Designing a minibinder against a GFA family protein

This site asked a small helical binder to meet two kinds of chemistry at once. Aromatic and aliphatic side chains offered surface to bury, but they lay among hydroxyls and charges that cost energy to cover without a partner. The target was a GFA family protein from Robiginitomaculaceae, possibly a single domain of it. Every structure and binding outcome here came from computation, not experiment.

Target sequence: MTENETPKVHGHCLCKGIRFTMDAPAYLNACHCDDCRRFGGGPFIGPDFADLSFDADPTLQWYRSSDWAERGFCSRCGSSMFYRIIKNPSKIGVTIGALQDLPNGLSIKTEFFIDRKPDCYVFEGERERLTAEQVFALYPEDEA

Starting binder: NNESQNEDLAMMVYFYLKAAEDLEEMYEYLKEVLKKTPKSNKKRRKRLKHWKRVLKKKIKKQKQ

Predicted starting complex, target first:
Amino acid sequence: MTENETPKVHGHCLCKGIRFTMDAPAYLNACHCDDCRRFGGGPFIGPDFADLSFDADPTLQWYRSSDWAERGFCSRCGSSMFYRIIKNPSKIGVTIGALQDLPNGLSIKTEFFIDRKPDCYVFEGERERLTAEQVFALYPEDEA
Amino acid sequence: NNESQNEDLAMMVYFYLKAAEDLEEMYEYLKEVLKKTPKSNKKRRKRLKHWKRVLKKKIKKQKQ
Repeated sequence: MTENETPKVHGHCLCKGIRFTMDAPAYLNACHCDDCRRFGGGPFIGPDFADLSFDADPTLQWYRSSDWAERGFCSRCGSSMFYRIIKNPSKIGVTIGALQDLPNGLSIKTEFFIDRKPDCYVFEGERERLTAEQVFALYPEDEA
Repeated sequence: NNESQNEDLAMMVYFYLKAAEDLEEMYEYLKEVLKKTPKSNKKRRKRLKHWKRVLKKKIKKQKQ
């Protein structure tokens, strides 16, 4: 019965020193920016920023990657897991690599910074693919 | 790294616009960021002015 609450999904780092729960996502985004690729070794693919409930976090550390943002990782196993805006730190971006029970049928709705993606791979399907200049312009502004 | 700063700043503004909450707070915050941005950094200043304009437009729509 899903009438009274949203289904939950669970996530953890490699060593399980970080464990968390969140509402099951409906779709994903992919970020191809340089920092995302350097942080995790590829695009940062995950749902929209969400509230996480941590069941364990003794190894969670945050690296301040800019004046505006932090990236979360496990200090024990090195798993690159999270992104958050410092001004709104309760809303966290999670890489799908950290999710244990990802629902079938999820799709990537938007690719950000597509002009920063290496040309050795492509994600199939139709979706919005935004260049850096389109992101900086906040495209689409109020229209979507 | 200047590019990381710009990308994160844009995503911050994007997040506030998508949530449609606290937009006036973000608008005022960008005014302060613009004040602290050197005039020699013309690219960032142009982006900040654009982001403020988008925010103001969204705020106006919320009041209609």

The 64-residue binder had three helices. Helix 1 made most of the contacts, helix 2 lay against target W68 and K87, and helix 3 met the target's C-terminal stretch around F136. Each round mutated the best design so far, initially this starting binder, and was judged against it.

Round 1 concerned D8E and M26E. Together they were predicted to hurt binding badly. In helix 1, D8 had hydrogen-bonded to target S66 and Y83 despite the nearby negative charge of target D35, while M26 in helix 2 had rested against target K87. The variant could not be placed reliably on the target. The longer glutamate may have overshot the hydroxyls, but the two mutations could not be separated.

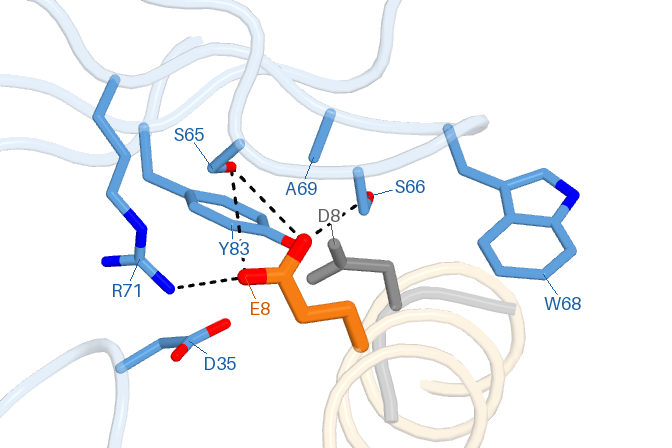
D8E near target D35, S66 and Y83, with the old side chain in gray, the new one in orange and target residues in blue. Only one of the repeated predictions is pictured each time, with dashes for its possible hydrogen bonds; only those that persist from model to model count as bonds in the text.

In round 2, the Q5V and Y29R variant lost much of its predicted affinity. Q5 in helix 1 had hydrogen-bonded to target W68 and the backbone of D67, and Y29 in helix 2 had lain against target W68 and K87. No trustworthy complex emerged. Valine lacks a side-chain amide, and arginine would bring positive charge toward a lysine, so either could have been responsible.

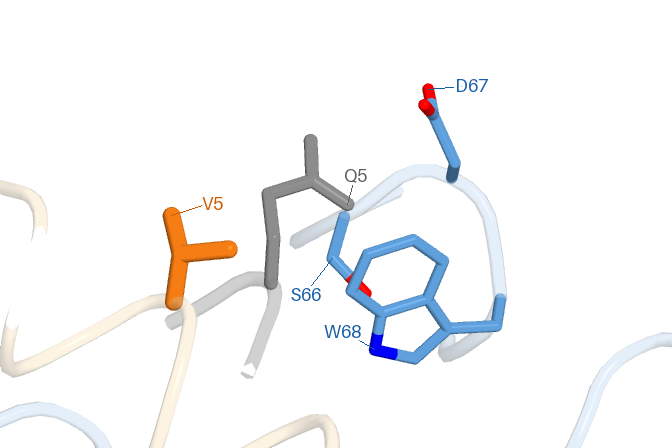
Q5V beside target S66, D67 and W68.

In round 3, Y14I with H50R seemed inconsequential for predicted binding. Position 14 in helix 1 traded target F112 for L138 and Y139. In helix 3, arginine still touched target A137 but lacked the histidine's hydrogen bond to its backbone. Gains and losses may have cancelled, and the pair was not kept.

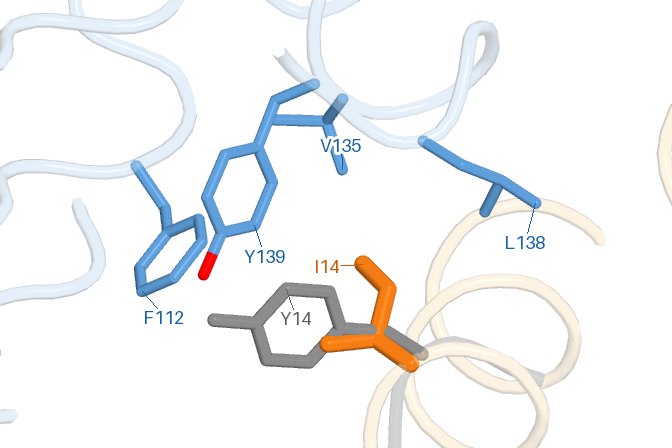
Y14I among target F112, V135, L138 and Y139.

The V33Y variant of round 4 underperformed the best design so far in predicted binding. Both valine and tyrosine reached target W68 from helix 2. The larger, more polar ring found no new partner and may have fitted less comfortably, though the contacts alone did not explain the loss.

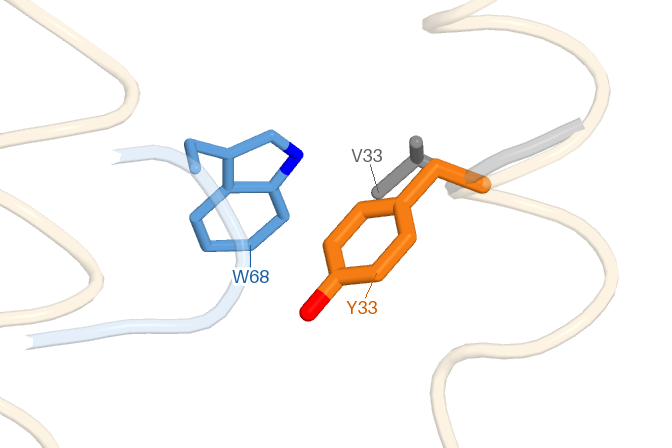
V33Y next to target W68.

Round 5 tried K57E, a probable wash in the predictions. Neither side chain at this helix 3 position held a lasting contact with the target, which plausibly explained why reversing the charge mattered so little. Lysine stayed.

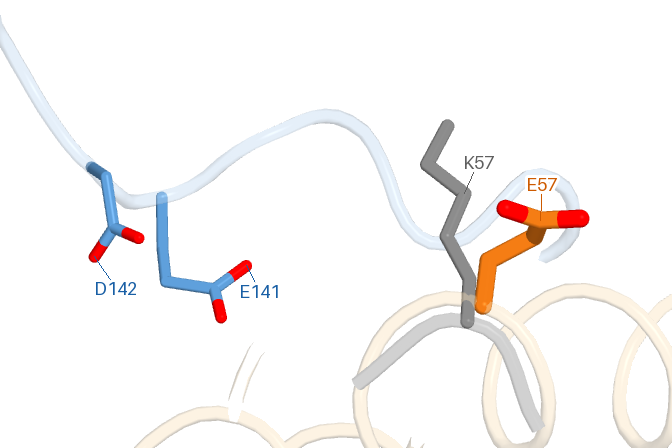
K57E with target E141 and D142.

After D8T in round 6, predicted binding deteriorated. Threonine still touched target S66 and W68, but the hydrogen bonds to target S66 and Y83 disappeared, as did the bond from binder Q5 to the target backbone. Removing the negative charge near target D35 apparently did not make up for losing a carboxylate that could accept bonds from both hydroxyls.

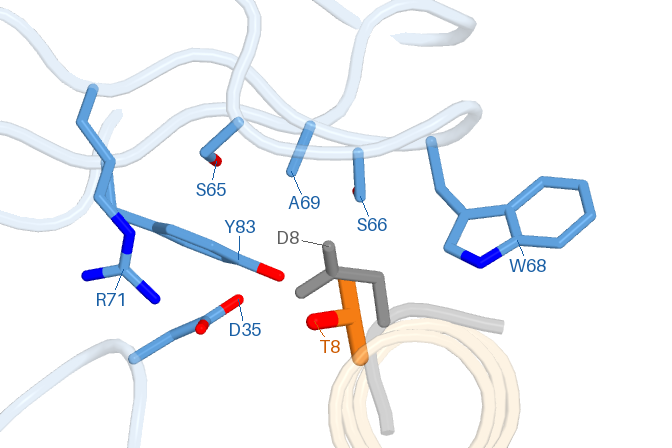
D8T near target D35, S66, W68 and Y83.

Round 7 brought Q5M and K18Y, both in helix 1. The pair was predicted to hurt binding severely. Methionine stayed against target D67 and W68 without the glutamine's hydrogen bonds. K18 had formed a salt bridge with target D48 and a hydrogen bond with target Y27, whereas tyrosine found no stable partner. Polar anchors were lost at both positions, and their shares of the damage were unknown.

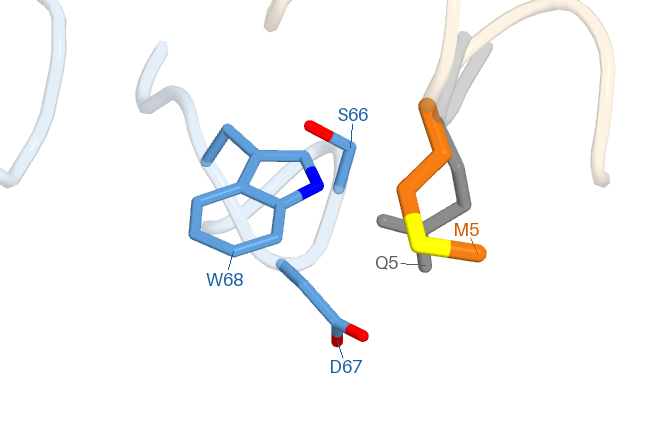
Q5M beside target S66, D67 and W68.

In round 8, the E3W and K58H variant lost predicted affinity. Near the start of helix 1, tryptophan leaned on target R116, which glutamate had only grazed. In helix 3, K58 gave up its salt bridge with target D142 for a histidine contact with target Y139. Binder N6 and E7 also left target F136, so the new contacts perhaps failed to repay the old ones.

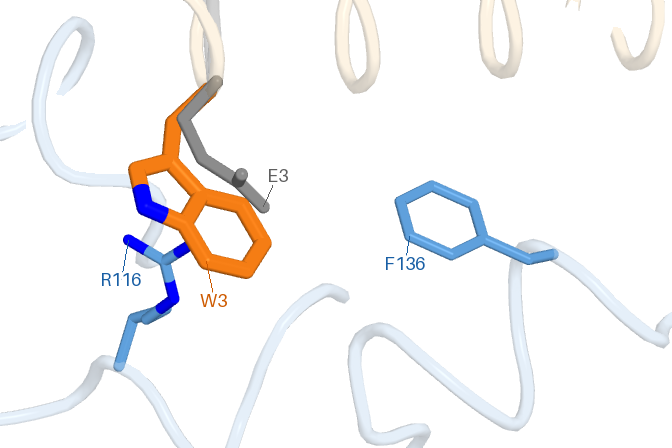
E3W with target R116 and F136.

Y16L, in round 9, appeared strongly unfavorable to predicted binding. The tyrosine in helix 1 had only brushed target K87 and N88, yet the leucine variant had no dependable docked position. Such slight contacts did not account for this. The ring may have supported the binder's own fold.

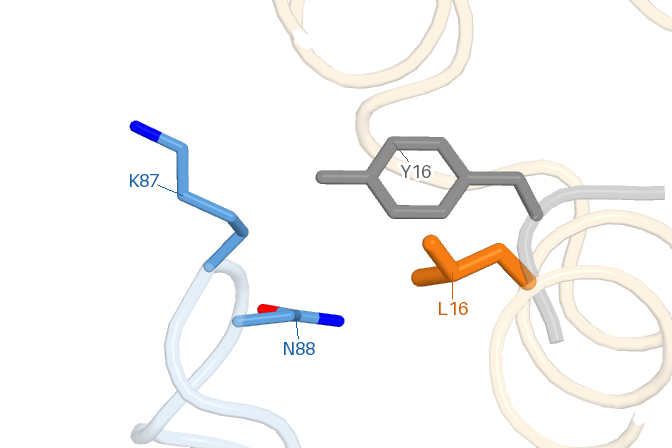
Y16L near target K87 and N88.

The L9R and M26I variant of round 10 fell far short of the best design so far in modelled binding. L9 in helix 1 had covered part of target W68, and M26 had touched target K87. The predictions did not settle on a complex. A charge in place of a hydrophobic contact was one plausible cause, and a β-branched residue in helix 2 was another.

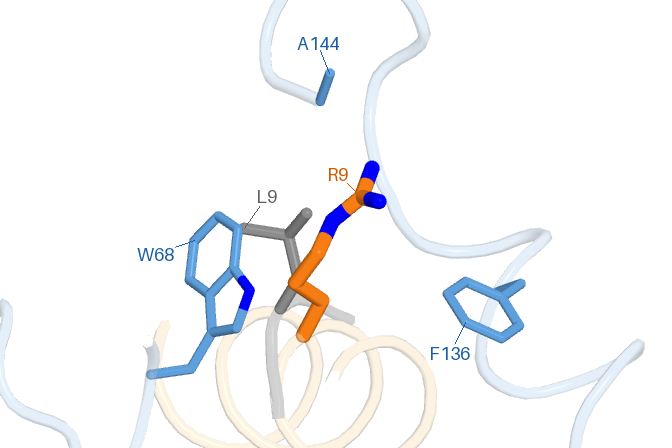
L9R with target W68, F136 and A144.

Round 11 paired E7M with V33I, a probable improvement in the predictions. E7 in helix 1 had touched target F113 and F136 and formed a salt bridge with target R116. Methionine gave up the bridge and lay against target C33, F113 and R116, while isoleucine kept valine's contact with target W68. Better hydrophobic packing may have helped, though neither mutation was tested alone. Both were carried forward.

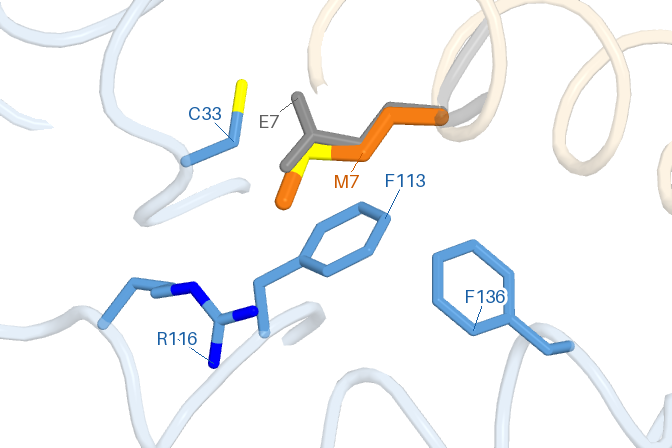
E7M among target C33, F113, R116 and F136.

After N6D and F15L in round 12, both in helix 1, predicted binding improved. Aspartate touched target F136 as asparagine had. Leucine retained the phenylalanine's contact with target F49 and added target I85, which binder M11 now also reached. The smaller side chain may have let the helix settle against this patch, although N6D could have contributed. Both joined the best design so far.

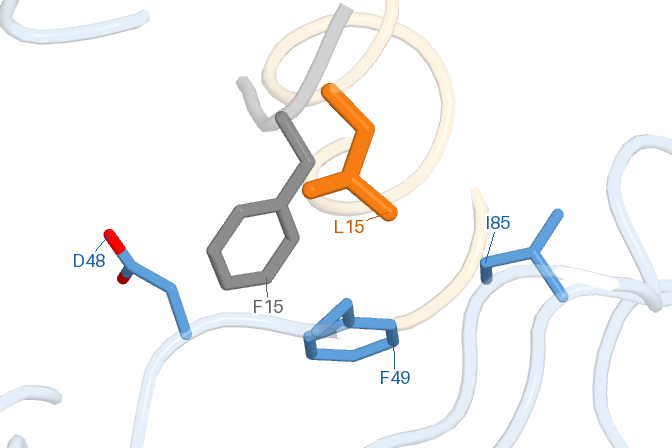
F15L near target D48, F49 and I85.

Round 13 turned to L17V. It left predicted binding essentially unchanged. Leucine in helix 1 had by then only skimmed target L138, and valine skimmed target E141 instead. The position seemed peripheral, and leucine was retained.

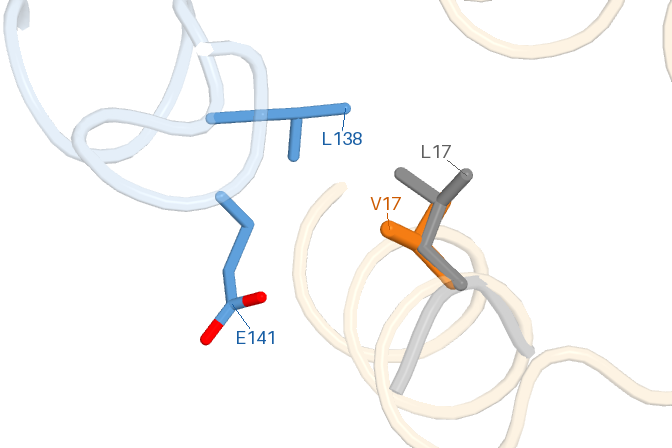
L17V with target L138 and E141.

The R47K variant of round 14 kept its predicted affinity. Lysine in helix 3 preserved the contact with target F136 but not the arginine's salt bridge with target E133. That bridge apparently added little, as is common for ion pairs exposed to water. Arginine stayed.

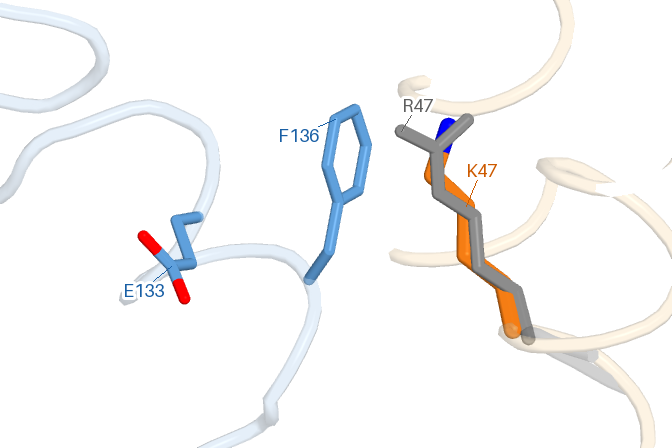
R47K beside target E133 and F136.

In round 15, M7E with I33V seemed to make little difference to predicted binding. Glutamate touched target C33, F113 and F136 as methionine had and restored the salt bridge with target R116, while valine still met target W68. This reversed round 11 without reversing its gain, so that benefit may have depended on the surrounding sequence. M7 and I33 remained.

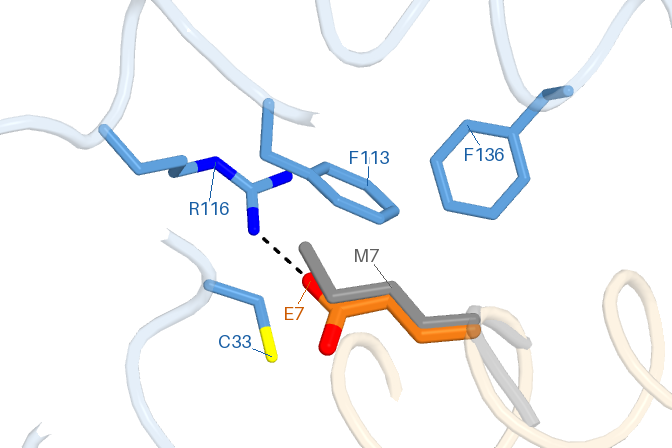
M7E among target C33, F113, R116 and F136.

In round 16, the M11A variant outperformed the best design so far in predicted binding. Methionine in helix 1 had touched target F49, Y83 and I85, and alanine kept only I85. However, binder M7 now reached target Y83, binder Y14 hydrogen-bonded to target D48, and binder S4 sat against target D35. Removing bulk probably made room for the neighbors to fit. A11 was carried forward.

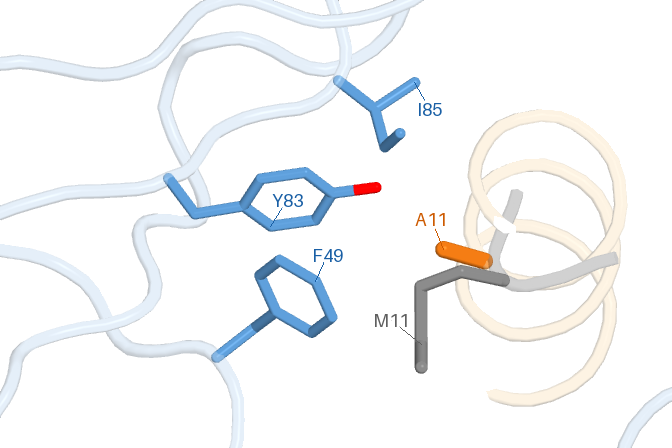
M11A facing target F49, Y83 and I85.

Round 17 tried D8F, a probable impairment in the predictions. The ring kept the aspartate's packing against target A69 and Y83 but could not hydrogen-bond to target S66 or Y83. The binder shifted, and its E3 lost a salt bridge with target R116. Together with D8T, this suggested that the position needed well-placed hydrogen-bond acceptors more than nonpolar surface.

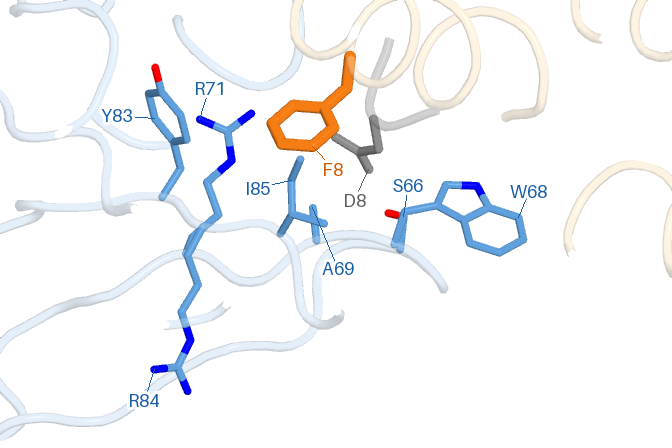
D8F near target S66, A69 and Y83.

After L15F in round 18, predicted binding deteriorated. Phenylalanine kept target F49 and N88 but exchanged I85 for K91. Binder A11 also lost target I85, and binder M7 lost target Y83. The ring seemed too bulky for close seating here, and this single reversal supported a role for leucine in the gain of round 12.

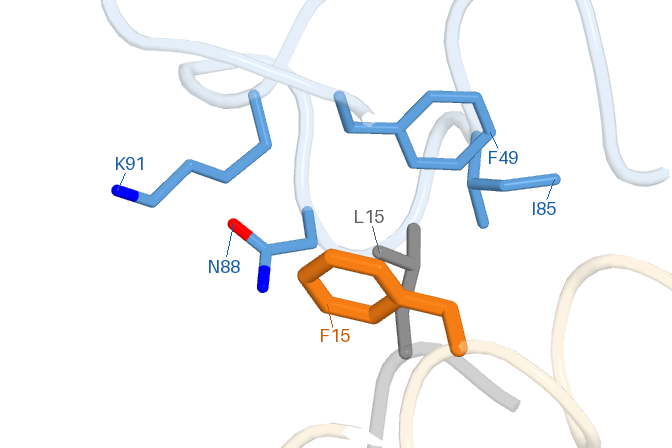
L15F among target F49, I85, N88 and K91.

The best design overall was that of round 16, carrying N6D, E7M, M11A, F15L and V33I. Its predicted binding was far better than the starting binder's, and its interface was modelled with confidence.

Final binder: NNESQDMDLAAMVYLYLKAAEDLEEMYEYLKEILKKTPKSNKKRRKRLKHWKRVLKKKIKKQKQ

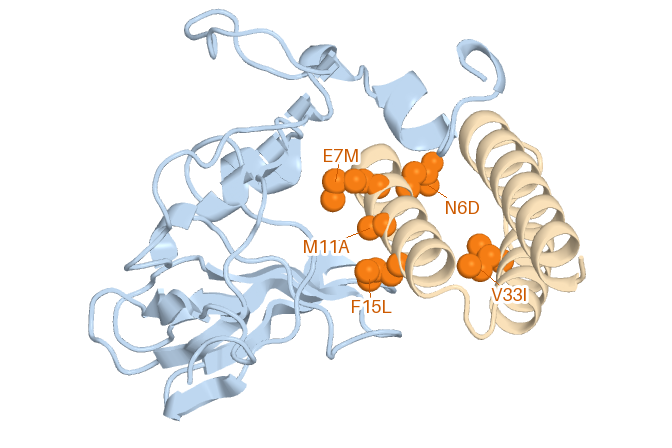
The final complex, with the target in pale blue, the binder in pale orange and side chains that differ from the start as orange spheres.

The predictions favored a closely seated helix 1, with aspartate at binder position 8 bonding to target S66 and Y83, alanine at 11 facing target I85, and leucine at 15 against target F49 and I85. They favored isoleucine or valine at binder position 33 beside target W68, which binder L9, M12 and Y29 also covered. Binder position 7 accepted methionine or glutamate. Binder Q5, L9, K18, M26 and Y29 were worth preserving, though each was changed only in a pair, and Y16 mattered despite its slight contact. Helix 3 rested on target F136, A137 and Y139, and tolerated R47K and K57E. The changes to avoid, by these predictions, were losing the hydrogen bonds at position 8, replacing Y16 with leucine, and adding bulk at 11, 15 or, as tyrosine, at 33.